A helical minibinder against ribosomal protein bL25

A binder at this site on large ribosomal subunit protein bL25 from Finegoldia magna had to meet two kinds of surface: a helix with hydrophobic side chains set among charged ones, and polar loops offering backbone hydrogen bonds. The problem was to cover nonpolar groups without stranding nearby charges. Every structure and binding effect described here was computed rather than measured.

Target sequence: MTNYKLDMQKRDKVGSNAVRKLRVKELIPGVIYGKDFEPINVTVDEKELRKVHLMAGTSSLIDVKVDGEEHTVIIKDVQKHPFKNHYVHVDFKEIKMGEVANFTIPVVLEGRDEIRLQPSVLMQLLDEVEIECLPKNLPNEAAVSVIDMQYGDTFEVKDLDVFKNPDIKVLNDETEAVCSLSEPKEEVIEEDVEEVSADVPTVSETEEEDAE

Starting binder, 76 residues: SYRRLLKMNYRRMLRERSREAMQVIGKMEETIELHYELGGNGEFEEEERAFLEKLMAELMKLFQIMARIYRKLMAA

The binder began with two helices lying against the target's Lys47 to Met55 stretch and its loops around Asp113 and Pro119. A script chose the changes, and each variant was built on and compared with the incumbent, the best design so far. All changes were in the binder.

1. After Glu30Gln and Leu34Phe, the binder was predicted to bind far more loosely. Both positions lay in the first helix, where Glu30 had formed a salt bridge with target Arg50 and touched Leu54, while Leu34 had nestled among target Lys47, Arg50 and Lys51. The variant could not be placed reliably on the target. Lost charge pairing or crowding by the ring could have been responsible. The starting design remained the incumbent.

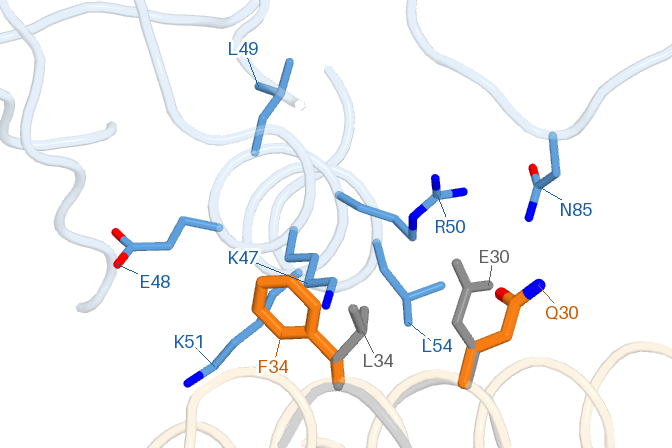
Leu34Phe and Glu30Gln laid onto the earlier pose near target Lys47, Arg50, Lys51 and Leu54, with old side chains gray, new ones orange and target residues blue. In every panel, a dashed line is a polar contact in that particular model; only those that persist from model to model count as bonds in the text.

2. A look at Leu38Tyr with Glu48Lys suggested a large loss of binding. Leu38, in the first helix, had rested against target Lys47, Glu48 and Lys51, and the binder's own Glu48, in the second helix, had paired with that same Lys51. No trustworthy complex emerged. Facing lysine with lysine was plausibly unfavorable, though the bulkier tyrosine may also have contributed. Neither change was kept.

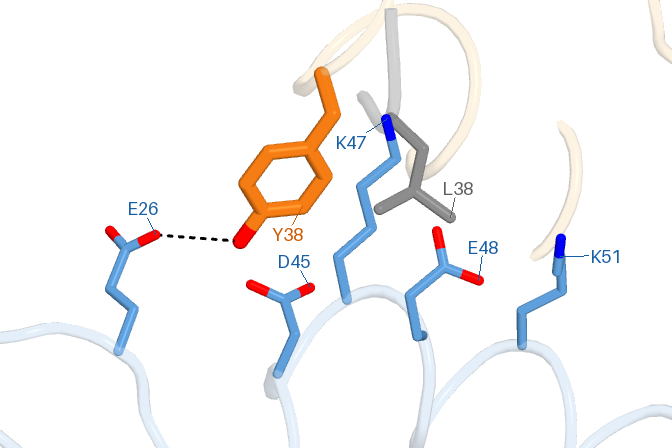
Leu38Tyr beside target Asp45, Lys47, Glu48 and Lys51.

3. The expectation for Tyr2His was that it left binding about unchanged. Near the start of the first helix, histidine lay against target Pro119 as tyrosine had, and binder Leu5 also reached that proline. Either flat ring apparently sufficed to cover it. The incumbent kept its tyrosine.

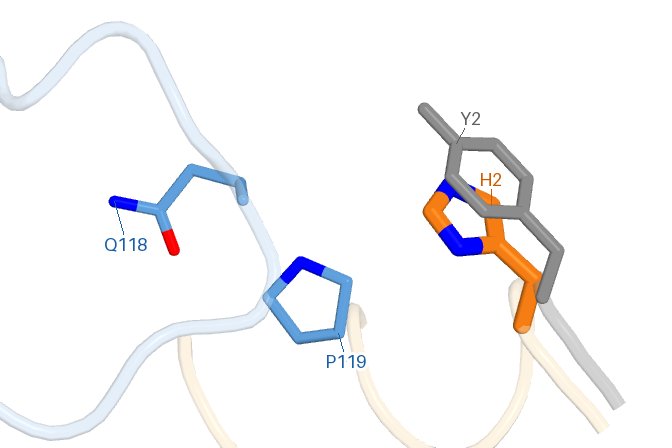
Tyr2His with target Gln118 and Pro119.

4. When Glu45Ser was modeled, it appeared to enhance binding. Glu45, in the loop between the binder's helices, had formed a salt bridge with target Lys51, whereas serine made no persistent contact. The contacts did not explain the gain. Serine may have suited the loop better, or eased the crowding of acidic side chains nearby. This variant became the incumbent.

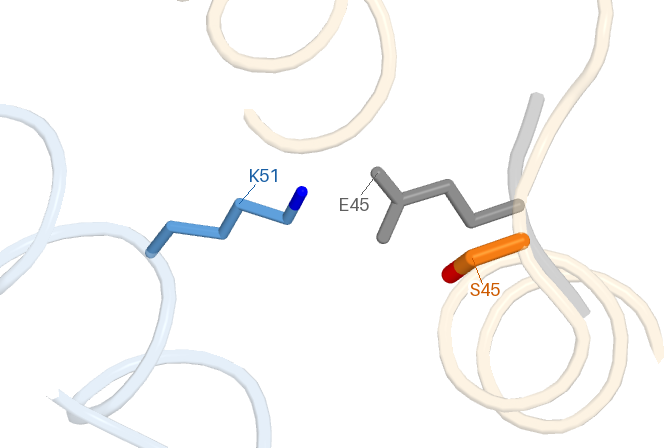
Glu45Ser with target Lys51.

5. For Lys27Tyr with Leu34Tyr, the computed effect on binding was strongly unfavorable. Lys27, in the first helix, had leaned on target Leu54, and Leu34 had sat among target Lys47, Arg50 and Lys51. The model found no convincing placement for the variant. A second aromatic at position 34 hinted at limited room there, but the change at 27 confounded that reading. Both were discarded.

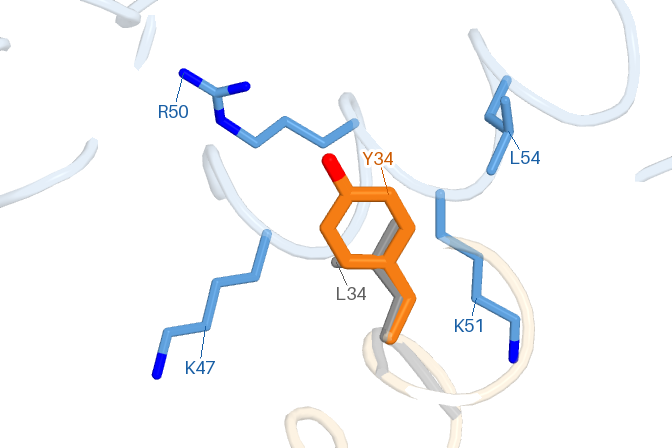
Leu34Tyr among target Lys47, Arg50, Lys51 and Leu54.

6. With Leu5Asp and Leu34Ile in place, the binder was expected to bind much more weakly. Leu5, early in the first helix, had touched target Pro119, Pro184 and Glu186, and the position of the variant on the target was again uncertain. Aspartate would have put a charge against prolines and near another acid. Isoleucine added no bulk at 34, but it branches closer to the backbone and might have fitted the target's lysine and arginine stems poorly. The incumbent stood.

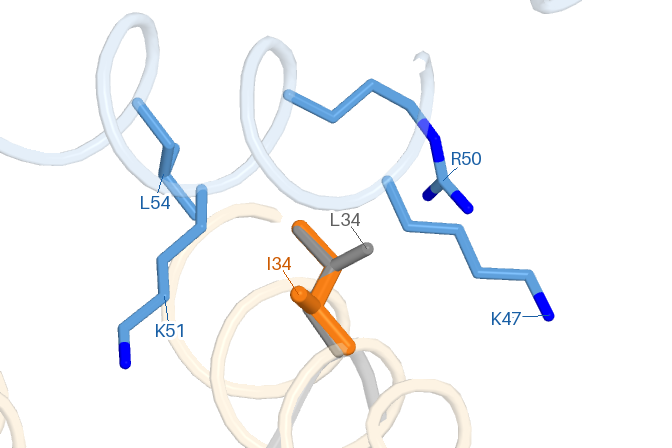
Leu34Ile among target Lys47, Arg50, Lys51 and Leu54.

7. Gln64Glu together with Ile65Thr seemed, in the prediction, to help binding. In the second helix, position 64 had no lasting target contact before or after, while threonine at 65 touched target Asp113 as isoleucine had. Elsewhere, binder Arg17 settled against target Arg112, and binder Lys72 gained a salt bridge with target Glu114. A small polar residue may have been a better neighbor for aspartate, although neither change was tested alone. Both entered the new incumbent.

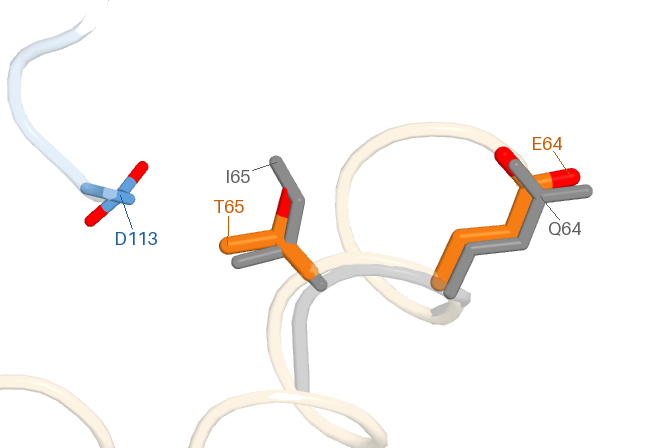
Ile65Thr and Gln64Glu with target Asp113.

8. Tyr10Trp with Glu30Arg was forecast to weaken binding greatly. In the first helix, Tyr10 had only grazed target Gln118, and tryptophan made no regular contact. Arg30 still touched target Leu54 but lost the glutamate's salt bridge with Arg50, and the bridge from binder Lys72 to target Glu114 also disappeared. Placing a positive charge near Arg50 was a reasonable suspect, though the tryptophan could not be cleared. The pair was dropped.

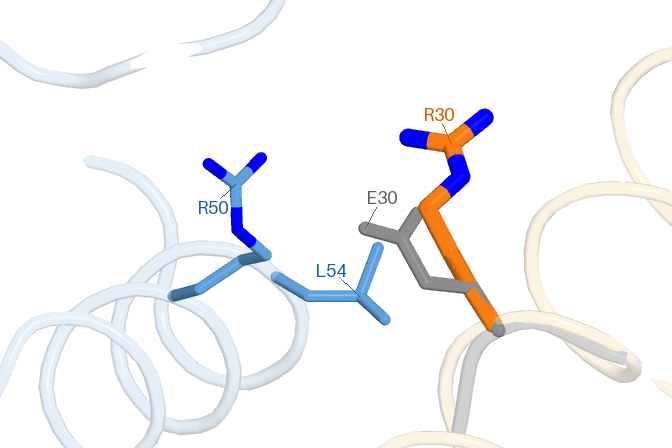
Glu30Arg with target Arg50 and Leu54.

9. Modeled together, Arg17Glu and Glu48Leu appeared to impair binding severely. Arg17, in the first helix, had bridged to target Asp113 while lying against the like-charged Arg112; glutamate engaged neither. Leu48 touched target Lys51 but could not pair with its charge. New contacts formed, including salt bridges from binder Glu37 to target Arg50 and binder Arg68 to target Asp113, but apparently did not compensate. The original charge pairs probably mattered, in unknown proportion, and the incumbent retained them.

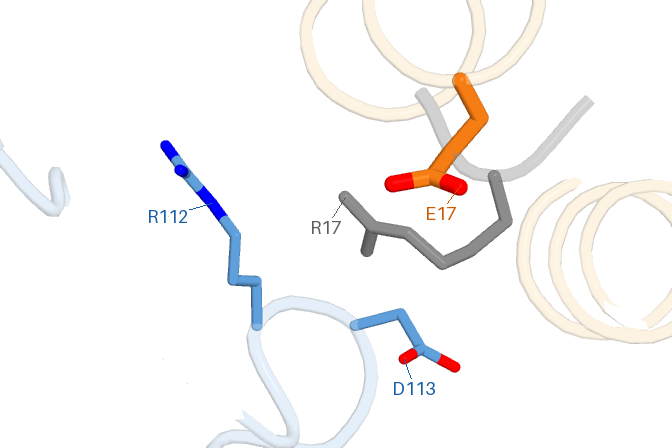
Arg17Glu with target Arg112 and Asp113.

10. For Thr31Leu with Glu47Val, the predicted effect on binding was favorable. Thr31, in the first helix, had only brushed target Leu54, whereas leucine reached Lys51, Leu54 and Met55. In the second helix, Glu47 had touched target Tyr4, and valine extended this to Asn3 and Met55. Fuller nonpolar cover of this patch probably outweighed the loss of the salt bridges from binder Glu30 to target Arg50 and binder Lys72 to target Glu114. The two changes could not be credited separately, and both were carried into the new incumbent.

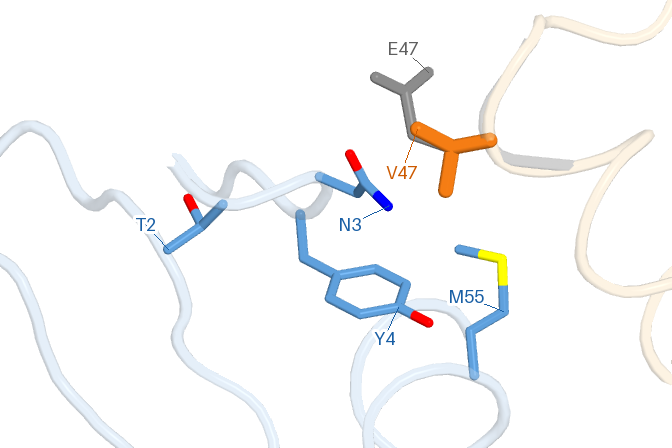
Glu47Val with target Thr2, Asn3, Tyr4 and Met55.

11. After Phe51Gln, the model suggested looser binding. The phenylalanine, in the second helix, had covered target Leu54 and Met55; glutamine reached only Met55, and binder Lys27 also came away from Leu54. Binder Glu30 regained its bridge to target Arg50, and binder Leu5 and Glu48 picked up contacts, without making good the loss. As a lone change, this was direct evidence that the patch preferred the hydrophobic ring to a polar amide. Phe51 stayed.

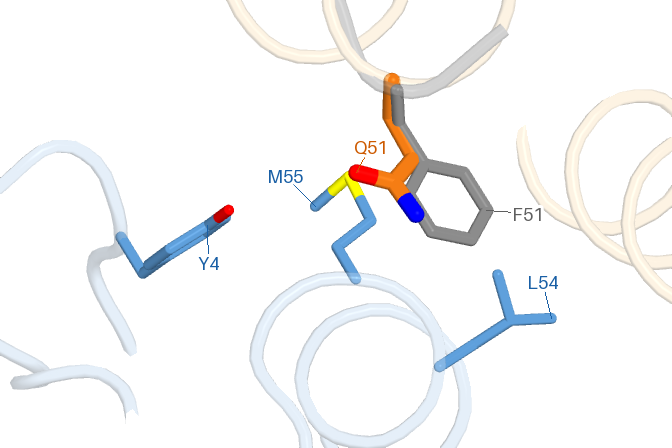
Phe51Gln with target Tyr4, Leu54 and Met55.

12. On calculation, Arg11Lys seemed neutral for binding. Neither side chain at this first-helix position held on to the target, and the charge was conserved, so little at the interface had reason to differ. The change was not adopted.

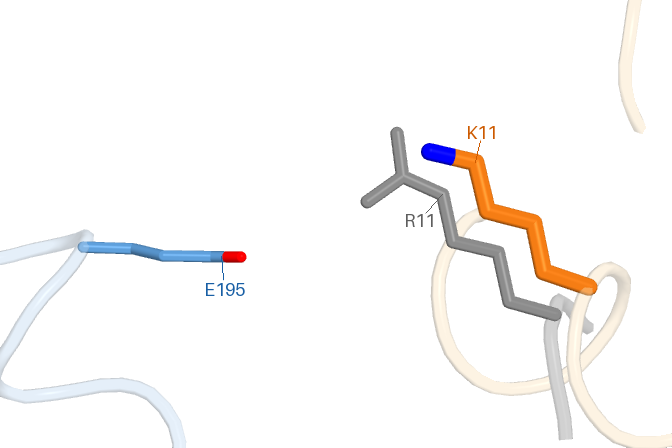
Arg11Lys with target Glu195.

13. The prediction for Met13Arg was that binding stayed much the same. Methionine in the first helix had rested against target Asp113, and arginine made both a salt bridge with it and a hydrogen bond to its backbone. Meanwhile binder Arg68 lost its salt bridge with target Glu114. One charge pair may simply have been traded for another along this acidic loop. The incumbent was unchanged.

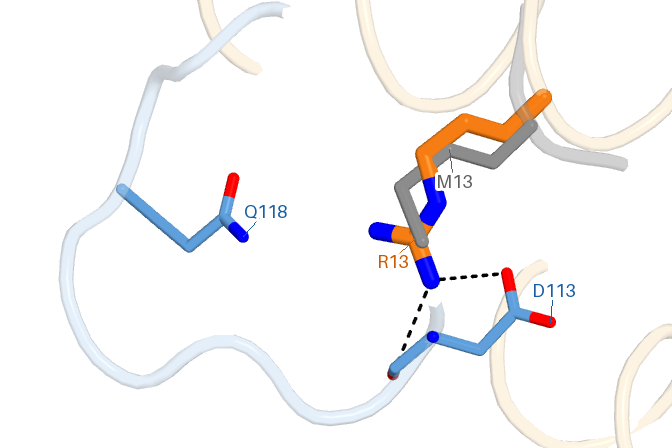
Met13Arg with target Asp113 and Gln118.

14. The model of Leu31Phe with Leu38Pro pointed to impaired binding. Phe31 touched target Lys51, Leu54 and Met55 just as leucine had, but Pro38 gave up the contacts with target Lys47, Glu48 and Lys51. Binder Glu30 recovered its bridge to target Arg50, and binder Glu48 reached target Met55. Proline, which lacks the backbone hydrogen a helix needs, was the likelier cause, though it was not isolated. Both leucines were retained.

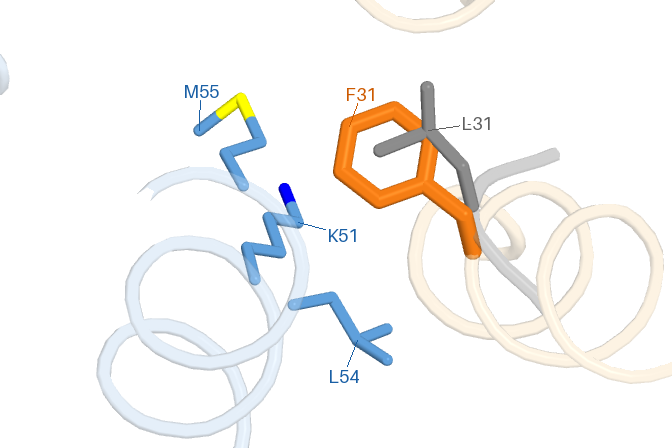
Leu31Phe with target Lys51, Leu54 and Met55.

15. For Arg11Ile, the computed effect on binding was neutral. Isoleucine, like arginine, made no sustained target contact, and binder Val47 slipped away from target Asn3 at no evident cost. With lysine also tolerated, position 11 seemed to contribute little through either charge or shape. Arginine stayed in the incumbent.

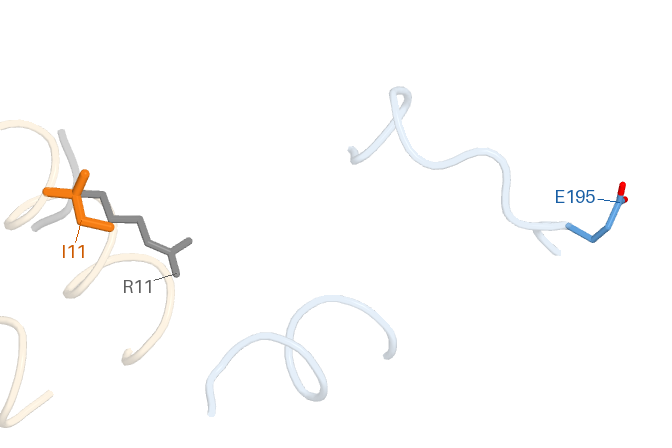
Arg11Ile with target Glu195.

16. After Arg12Gln, the binder was expected to bind about as before. Arg12, in the first helix, had donated a hydrogen bond to the backbone of target Ser120, while glutamine merely skimmed target Glu191. That bond appeared dispensable, perhaps because binder Asn9 also addressed the Ser120 backbone. The change was not kept.

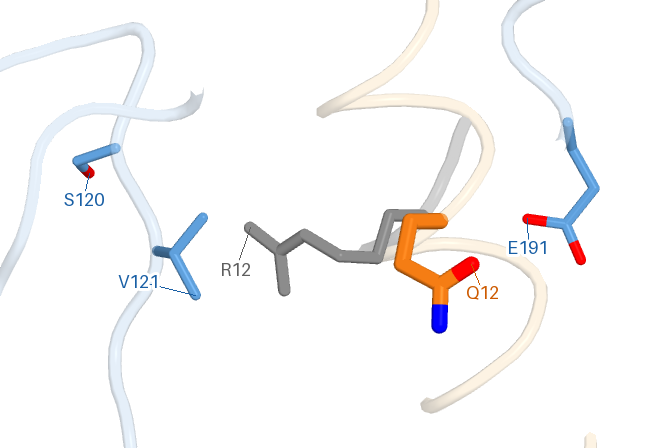
Arg12Gln with target Ser120, Val121 and Glu191.

17. In the modeling, Lys7Arg with Ala57Arg seemed to make little difference to binding. These positions, in the first and second helices respectively, had no stable target contact before or after. Binder Ser1 gained a hydrogen bond to target Glu186, with no apparent benefit. The incumbent held.

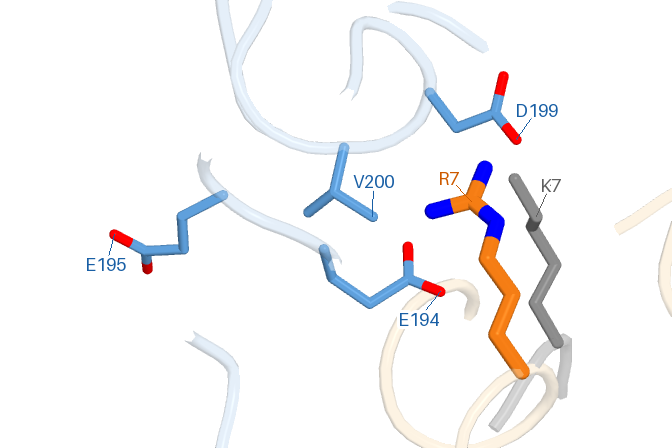
Lys7Arg with target Glu194, Glu195, Asp199 and Val200.

The best design overall was variant 10, carrying Thr31Leu, Glu45Ser, Glu47Val, Gln64Glu and Ile65Thr. It was predicted to bind far better than the start, with a confidently modeled interface.

Final binder: SYRRLLKMNYRRMLRERSREAMQVIGKMEELIELHYELGGNGEFSEVERAFLEKLMAELMKLFETMARIYRKLMAA

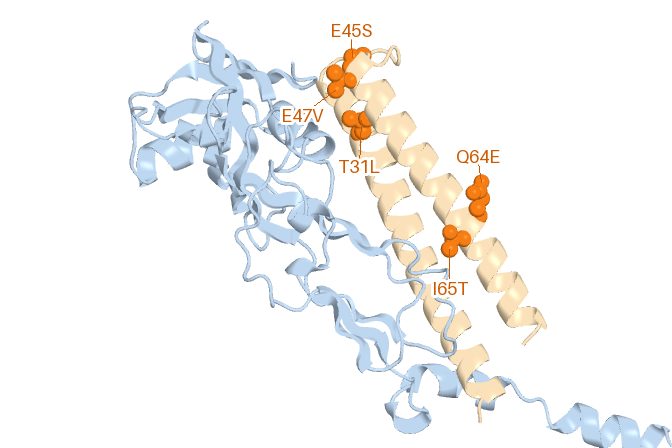
The final complex, with the target pale blue, the binder pale orange and the side chains that differ from the start as orange spheres.

The predictions favored nonpolar cover for target Tyr4, Leu54 and Met55, supplied by binder Leu31, Val47 and Phe51, with the clearest evidence for Phe51. They also favored keeping binder Leu34 and Leu38 against the hydrocarbon stems of the target's basic side chains around Lys47 and Lys51, and an acid at binder position 48 to meet target Lys51. Support for these came only from paired changes.

Along the target loops, the favored arrangement had binder Arg17 paired with target Asp113 and binder Thr65 beside it, a ring at position 2 and leucine at 5 over target Pro119, and binder Asn9, never varied, bonding to target Gln118 and Ser120. Binder positions 7, 11, 12, 13 and 57 tolerated the replacements tried.

The predictions argued for avoiding a polar amide at binder position 51 and, less certainly, aromatics or isoleucine at 34, tyrosine or proline at 38, an acid at 5 or 17, and a positive charge at 30 or 48. Salt bridges alone were a poor guide: the favored design had serine at 45 and had shed some of them, while covering the target's hydrophobic patch more fully.